The target is mycothiol acetyltransferase from Pseudomonadota.

Target sequence: MTRVVDVLNADWPGKPPGLRFRDELEDDRDVAMALYRSVREPELALTDWDESMRRAFVAQQFDAQAAQYRQHYPGAEFLLLQFGDSVIGRLYVHLTQAELRLMEVTLLPSERGKGLGTSLTNALLAIADQQQLPVTLHVEPFNPAYRLYQRLGFAKLREHNYYHFLQHLPTCAEPSV

Starting binder: SREELAEEYQKAFAEFRKLVAELRNGKDNAEEVKEAGRKLGKLFLSWGLKQGDLAILVNYNEI

Folding the sequences together gives this model.
Amino acid sequence: MTRVVDVLNADWPGKPPGLRFRDELEDDRDVAMALYRSVREPELALTDWDESMRRAFVAQQFDAQAAQYRQHYPGAEFLLLQFGDSVIGRLYVHLTQAELRLMEVTLLPSERGKGLGTSLTNALLAIADQQQLPVTLHVEPFNPAYRLYQRLGFAKLREHNYYHFLQHLPTCAEPSV
Amino acid sequence: SREELAEEYQKAFAEFRKLVAELRNGKDNAEEVKEAGRKLGKLFLSWGLKQGDLAILVNYNEI
Repeated sequence: MTRVVDVLNADWPGKPPGLRFRDELEDDRDVAMALYRSVREPELALTDWDESMRRAFVAQQFDAQAAQYRQHYPGAEFLLLQFGDSVIGRLYVHLTQAELRLMEVTLLPSERGKGLGTSLTNALLAIADQQQLPVTLHVEPFNPAYRLYQRLGFAKLREHNYYHFLQHLPTCAEPSV
Repeated sequence: SREELAEEYQKAFAEFRKLVAELRNGKDNAEEVKEAGRKLGKLFLSWGLKQGDLAILVNYNEI
């Protein structure tokens, strides 16, 4: 079975030159946690917490997520995005016989809002479409990415606690003769 | 119970994040954000560190 990482390392519309994807390894914990911290930093800055408490919160949340992702999604691909030696994001996906699950997508703040999120999401939709699979995800209703997913054809199927469950259905493929 | 504590913590975290998002969109709620941050911090200190692996499963979409 072709892995998602192999397709993402080929050409697809909107892929920036020099972008590559690779498996996250144990040695990547610090860079992966720094990516997670960058997601939380603007929120943490609004608290009266000291740095020691901010670091403890980030570490606990990151380690708990890492454990939960691996427990709930055996065989998933936990990928890092890089330009050269610089890690610029995380992409966690689980391709099964039933779906392509988008578990996590994070870009560094400097890489957001430049169209990479759109082109990457479209690349994932194309991978799923070739296999006639839906793409699924959870997203908070106030997350700016929500509007992007709606524009790309995701539909809300249900609300689950503080998240919405969204699904993009595949298009009909032209039969091969 | 452990599940009730996890729900309370997750609720506090989600509420904090919602209020922050509203503040960034121009709502005049800075005091509510601070208070929600204090509530989240209190819960984190009371069981978050002590619970270790008590996880909040979230999908992060930061693009």

Every structure and every gain, loss or tie described here is computed, not measured.

Does the K18R/R24A variant bind the target more tightly than the starting design?

Prediction: No, just as tightly. Binder R18 rests against target F142 as lysine did. A24 gives up a hydrogen bond to the backbone of target P42, which appears dispensable. The starting design remains the current lead.

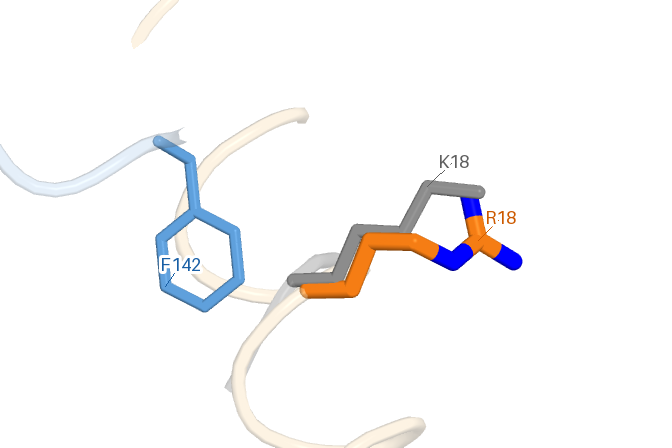
K18R beside target F142, with old side chains gray, new ones orange and target residues blue. Here and below, any dashes link polar atoms that lie close in one sampled model; the text goes by what most predictions agree on, which may be fewer bonds.

Does binding get worse or better with E7R/R17P?

Prediction: Worse, most likely. Binder position 7 makes no lasting contact either way. P17 forfeits arginine's salt bridges to target E43 and E140, and proline may also distort the first helix.

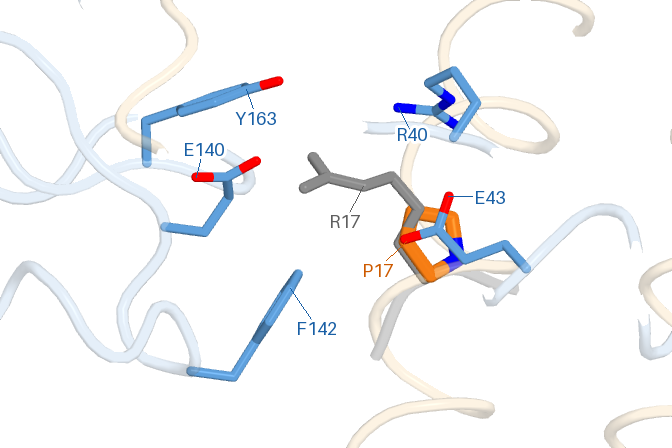
R17P near target R40, E43, E140 and F142.

True or false: F13Y/L40W/G41L would outperform the current lead.

Prediction: False, it would underperform. Binder Y13 trades packing on target R40 and F57 for hydrogen bonds to R40 and E43. Binder W40 and L41 both lie against target W49, where their added bulk may cause crowding. No single mutation can be blamed.

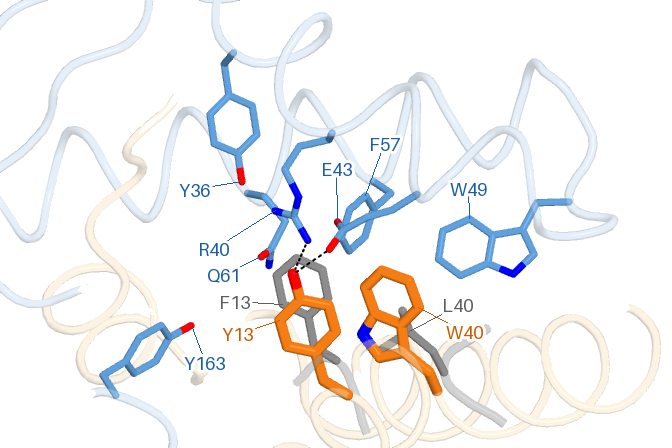
F13Y and L40W near target R40, E43, W49 and F57.

Does the binder bind better with F16K/A21W?

Prediction: No, far worse. The variant has no reliable placement on the target. Binder F16 had packed against target E43 and T47, and A21 against F142. Losing an aromatic ring or overfilling alanine's small space could each be responsible.

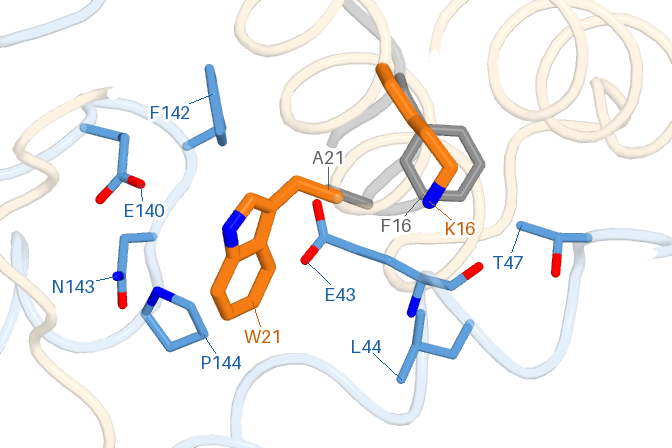
F16K and A21W near target E43, T47 and F142.

Does A30S/Y60F/E62L bind more tightly than the current lead?

Prediction: No, just as tightly. Binder S30 stays off the interface. F60 loses the hydroxyl's bonds to target Y36 and R40, and L62 loses a salt bridge to target R112. Both keep their backbone hydrogen bonds to the target strand containing V105, which may matter more.

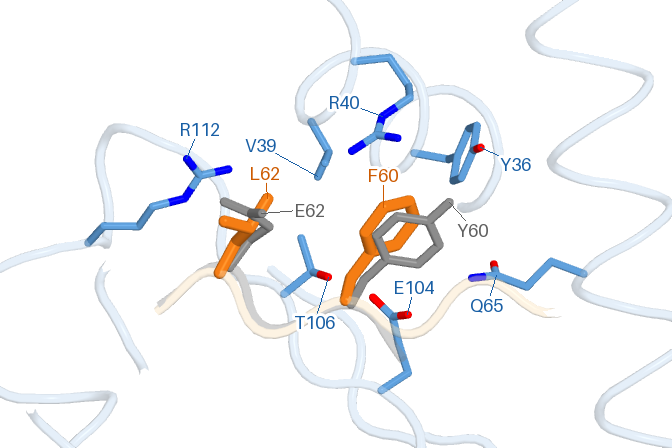
Y60F and E62L near target Y36, V39, R40 and R112.

Is binding worse or better with L40R/F44V/E62K?

Prediction: Much worse, most likely, and where the binder sits becomes uncertain. Binder L40 and F44 had covered a hydrophobic patch around target F57, which a charge and a smaller side chain probably suit poorly. K62 could also repel target R112, the former partner of glutamate.

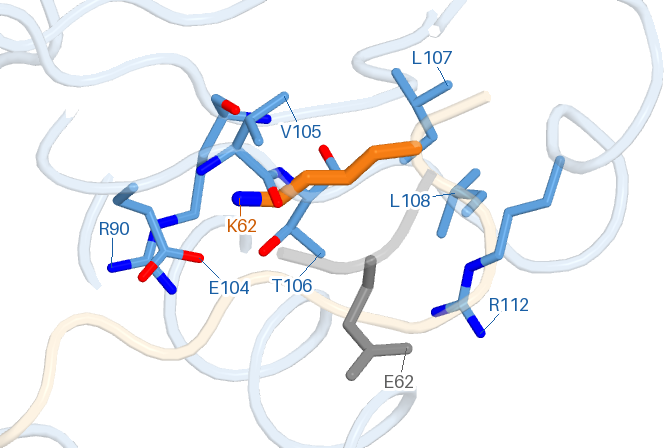
E62K laid onto the earlier design's pose, near target T106 and R112.

True or false: R24M/V33L would beat the current lead.

Prediction: False, it would fall behind. Binder M24 loses the hydrogen bond to target P42, while L33 keeps valine's contact with target L46. The R24A variant lost that bond without penalty, so the contacts offer no clear explanation.

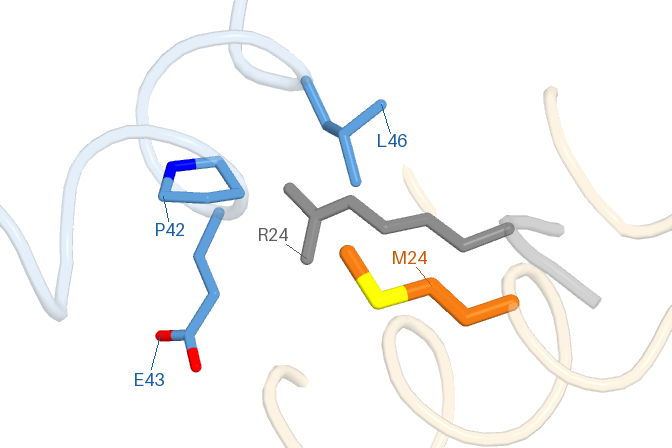
R24M near target P42, E43 and L46.

Does Y60W/I63L improve binding?

Prediction: No, it is about the same. Binder W60 still packs against target Y36, R40 and E104, though without tyrosine's side-chain hydrogen bonds. L63 fills much the same hydrophobic pocket as isoleucine, among target V105, L107, L148 and Y149.

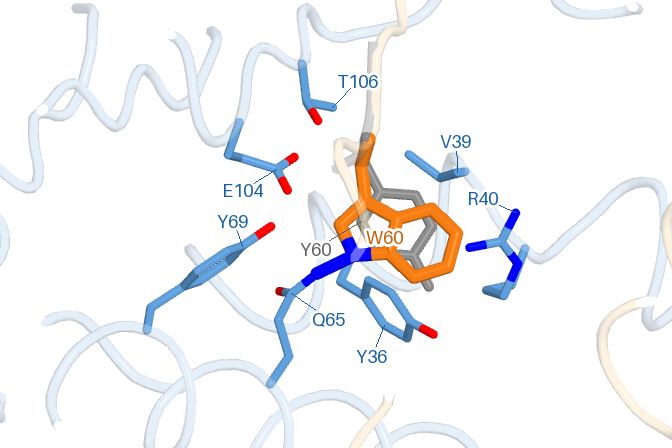
Y60W near target Y36, R40 and E104.

Does A14S/G41F/A55L bind more tightly than the current lead?

Prediction: No, just as tightly. Binder S14 still meets target Y162, and F41 adds packing on target W49 and M53. L55 loses alanine's contact with target A64 and only grazes Q68. Gains and losses may cancel.

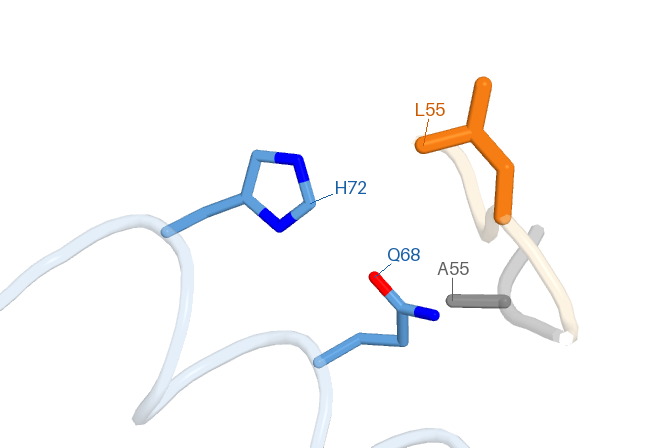
A55L near target Q68 and H72, with the old binder laid onto the new pose.

Does binding get worse or better with Q10M/L23A/N61S?

Prediction: Most likely neither. Binder M10 and A23 largely withdraw from target Y162 and L46, respectively. S61 makes fewer contacts than asparagine but keeps hydrogen bonds to target N143 and Y149, perhaps the important ones.

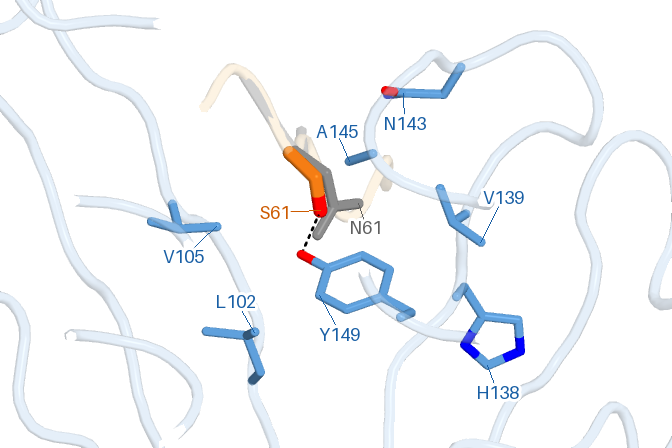
N61S near target H138, N143 and Y149.

True or false: R38P/F44L would outperform the current lead.

Prediction: False, it would underperform badly, with no dependable bound arrangement. Binder R38 had paired with target D48, and proline removes that charge and may disrupt the second helix. L44 removes the ring that lay against target A56, F57 and Q60.

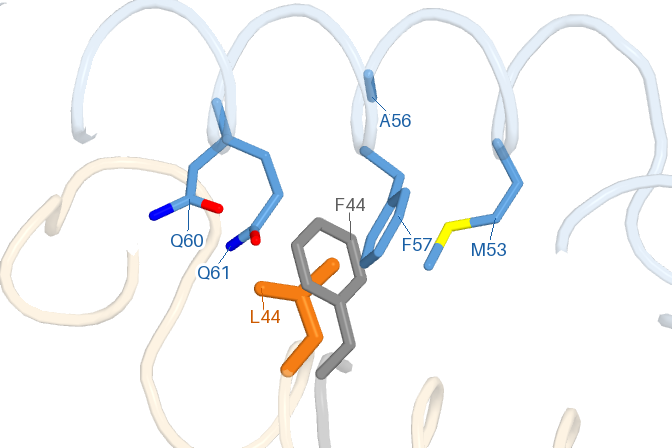
F44L near target A56, F57 and Q60.

Does the binder bind better with L54F/N59Y/E62D?

Prediction: Yes, better, and this variant becomes the current lead. Binder Y59 packs among target Y69, H138 and Y163 and hydrogen-bonds to Y73, so a ring seems to suit this aromatic site. The shorter D62 switches its salt bridge from target R112 to R40, while F54 only brushes target Q60. Their separate contributions are unknown.

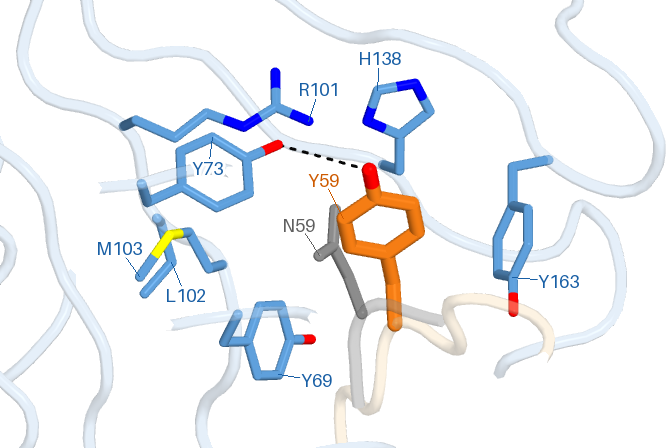
N59Y near target Y69, Y73, H138 and Y163.

Does R38Y/Y60W bind more tightly than the current lead?

Prediction: No, less tightly. Binder Y38 loses the salt bridge to target D48, and W60 loses the hydrogen bond to target Y36. Y60W appeared in an earlier tie, which points tentatively to the missing charge, although the neighboring loop has since changed.

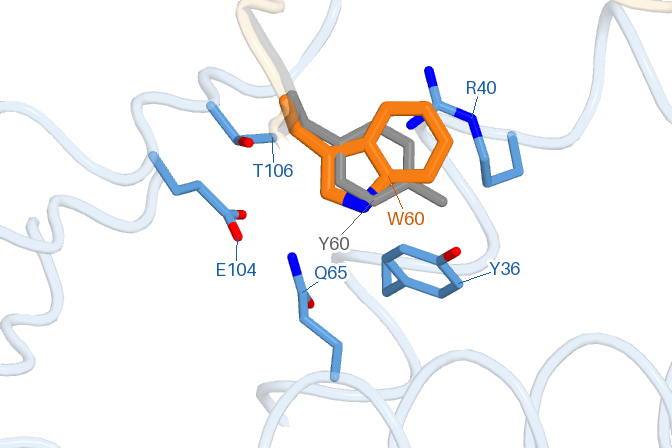
Y60W near target Y36, R40 and E104.

Is binding worse or better with A14V/G52P?

Prediction: Better, most likely, and both mutations are kept. Binder V14 packs on target Y162 as alanine did, and P52, like glycine, hardly reaches target Q60 and A64. These contacts explain little. Proline may stiffen the loop, whose neighboring binder residues Q51, A55 and I56 gain contacts.

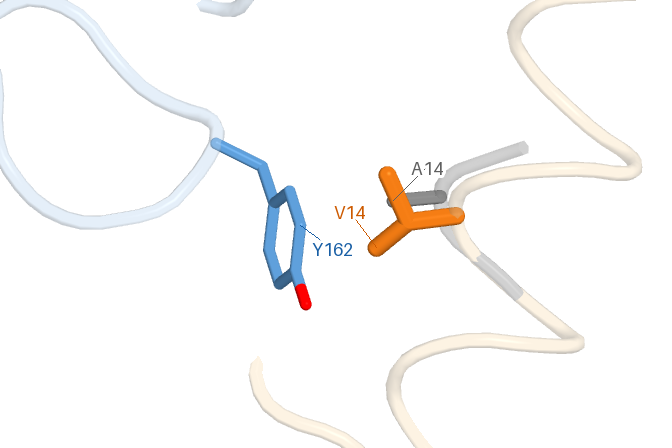
A14V beside target Y162.

True or false: F44Y/L57D/Y60S would beat the current lead.

Prediction: True, it would, and it takes over as the current lead. Binder Y44 keeps a ring against target F57 and adds a hydrogen bond to its backbone. D57 bonds to target Y36 and pairs with R40, while S60 hydrogen-bonds to target E104. Shrinking binder residue 60 may make room for the aspartate, though the mutations are not tested separately.

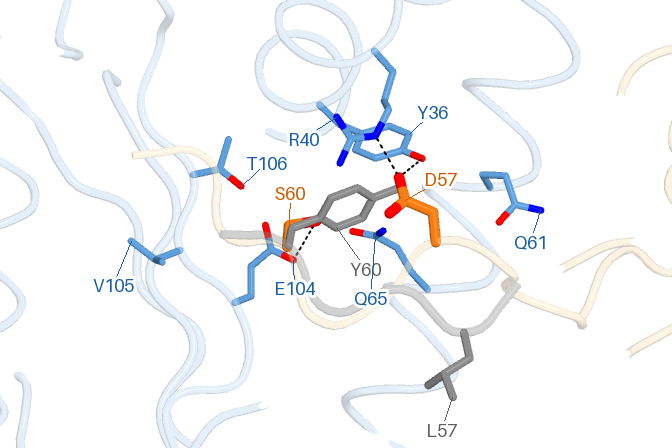
L57D and Y60S near target Y36, R40 and E104.

Does R17I/A55I improve binding?

Prediction: No, it makes it worse. Binder I17 still touches target F142 but cannot form salt bridges with E43 and E140, echoing R17P. I55 replaces a backbone hydrogen bond to target Q68 with packing, and binder Y59 loses its bond to target Y73.

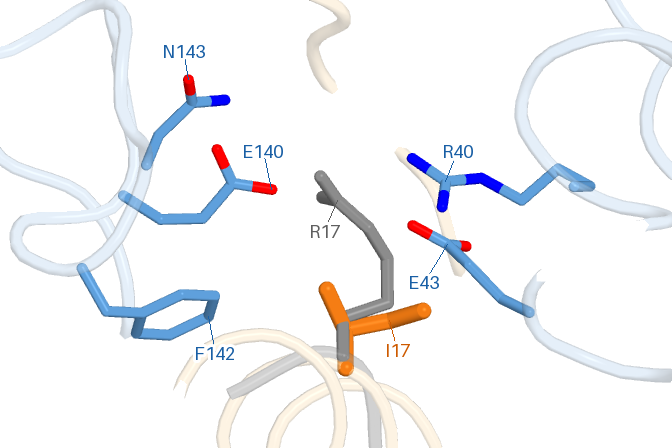
R17I near target E43, E140 and F142.

Does Y9M/A55T bind more tightly than the current lead?

Prediction: No, less tightly. Binder position 9 makes only glancing contact before and after. T55 hydrogen-bonds to target A64 and Q68, while binder Y44 slips off target M53. The cause is unclear, but a branched side chain at 55 may fit this loop poorly.

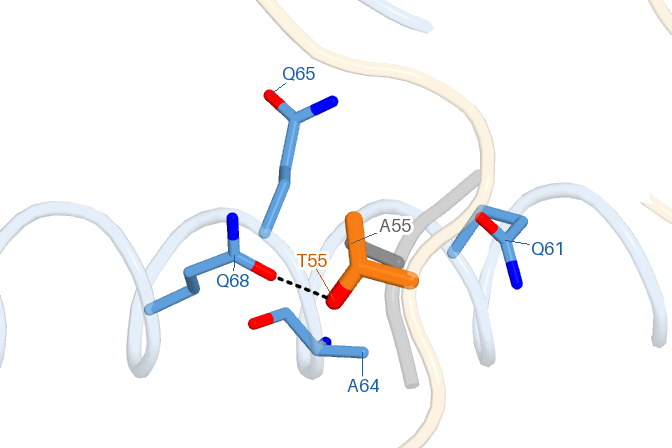
A55T near target A64, Q65 and Q68.

Does binding get worse or better with V14Y/L45Y?

Prediction: Most likely neither. Binder Y14 keeps valine's contacts with target F142 and Y162, and Y45 keeps leucine's with target M53. The larger rings find no new partners, and the current lead stands.

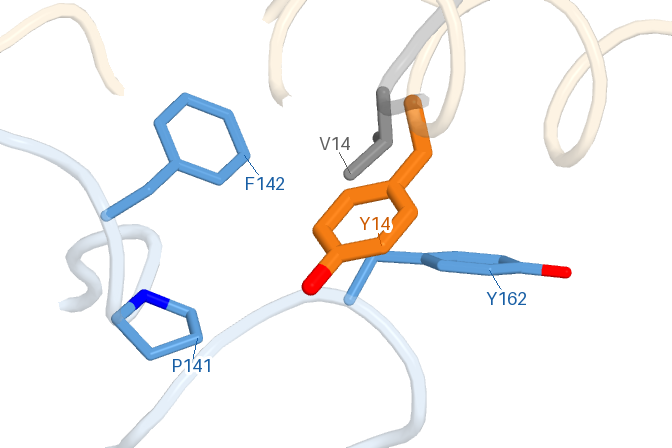
V14Y near target F142 and Y162.

The best design carries A14V, F44Y, G52P, L54F, L57D, N59Y, Y60S and E62D, and is predicted to bind far better than the starting design.

Final binder: SREELAEEYQKAFVEFRKLVAELRNGKDNAEEVKEAGRKLGKLYLSWGLKQPDFAIDVYSNDI

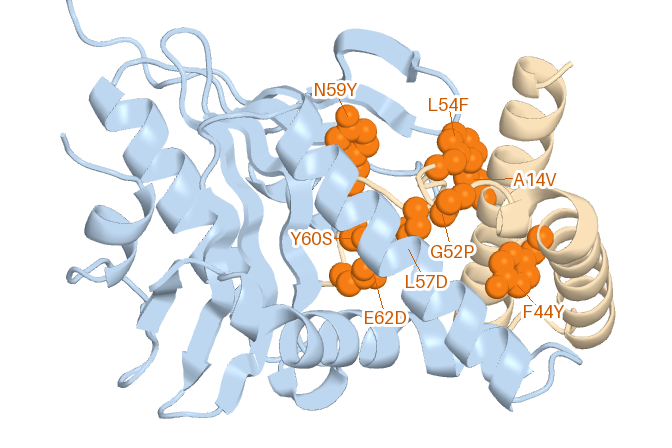
The final complex, with the target pale blue, the binder pale orange and side chains that differ from the start as orange spheres.

The predictions favor a binder whose tail pairs its backbone with target V105 and L107 and places isoleucine or leucine at 63 in the hydrophobic pocket. They favor tyrosine at binder 59 for the site around target Y69 and Y163, aspartates at 57 and 62 facing target R40, and small polar residues at 60 and 61. Earlier in the loop, proline at 52 and alanine at 55 are preferred.

On the binder's helices, the predictions favor arginine at 17 for target E43 and E140, and at 38 for target D48. They also favor phenylalanines at 13 and 16, leucine at 40 and an aromatic ring at 44 against target F57, while 14 and 45 accept varied sizes.

Changes to avoid are prolines within the helices, loss of those arginines or rings, and positive charge at binder 40 or 62. Because every variant combines mutations, each of these preferences remains an inference.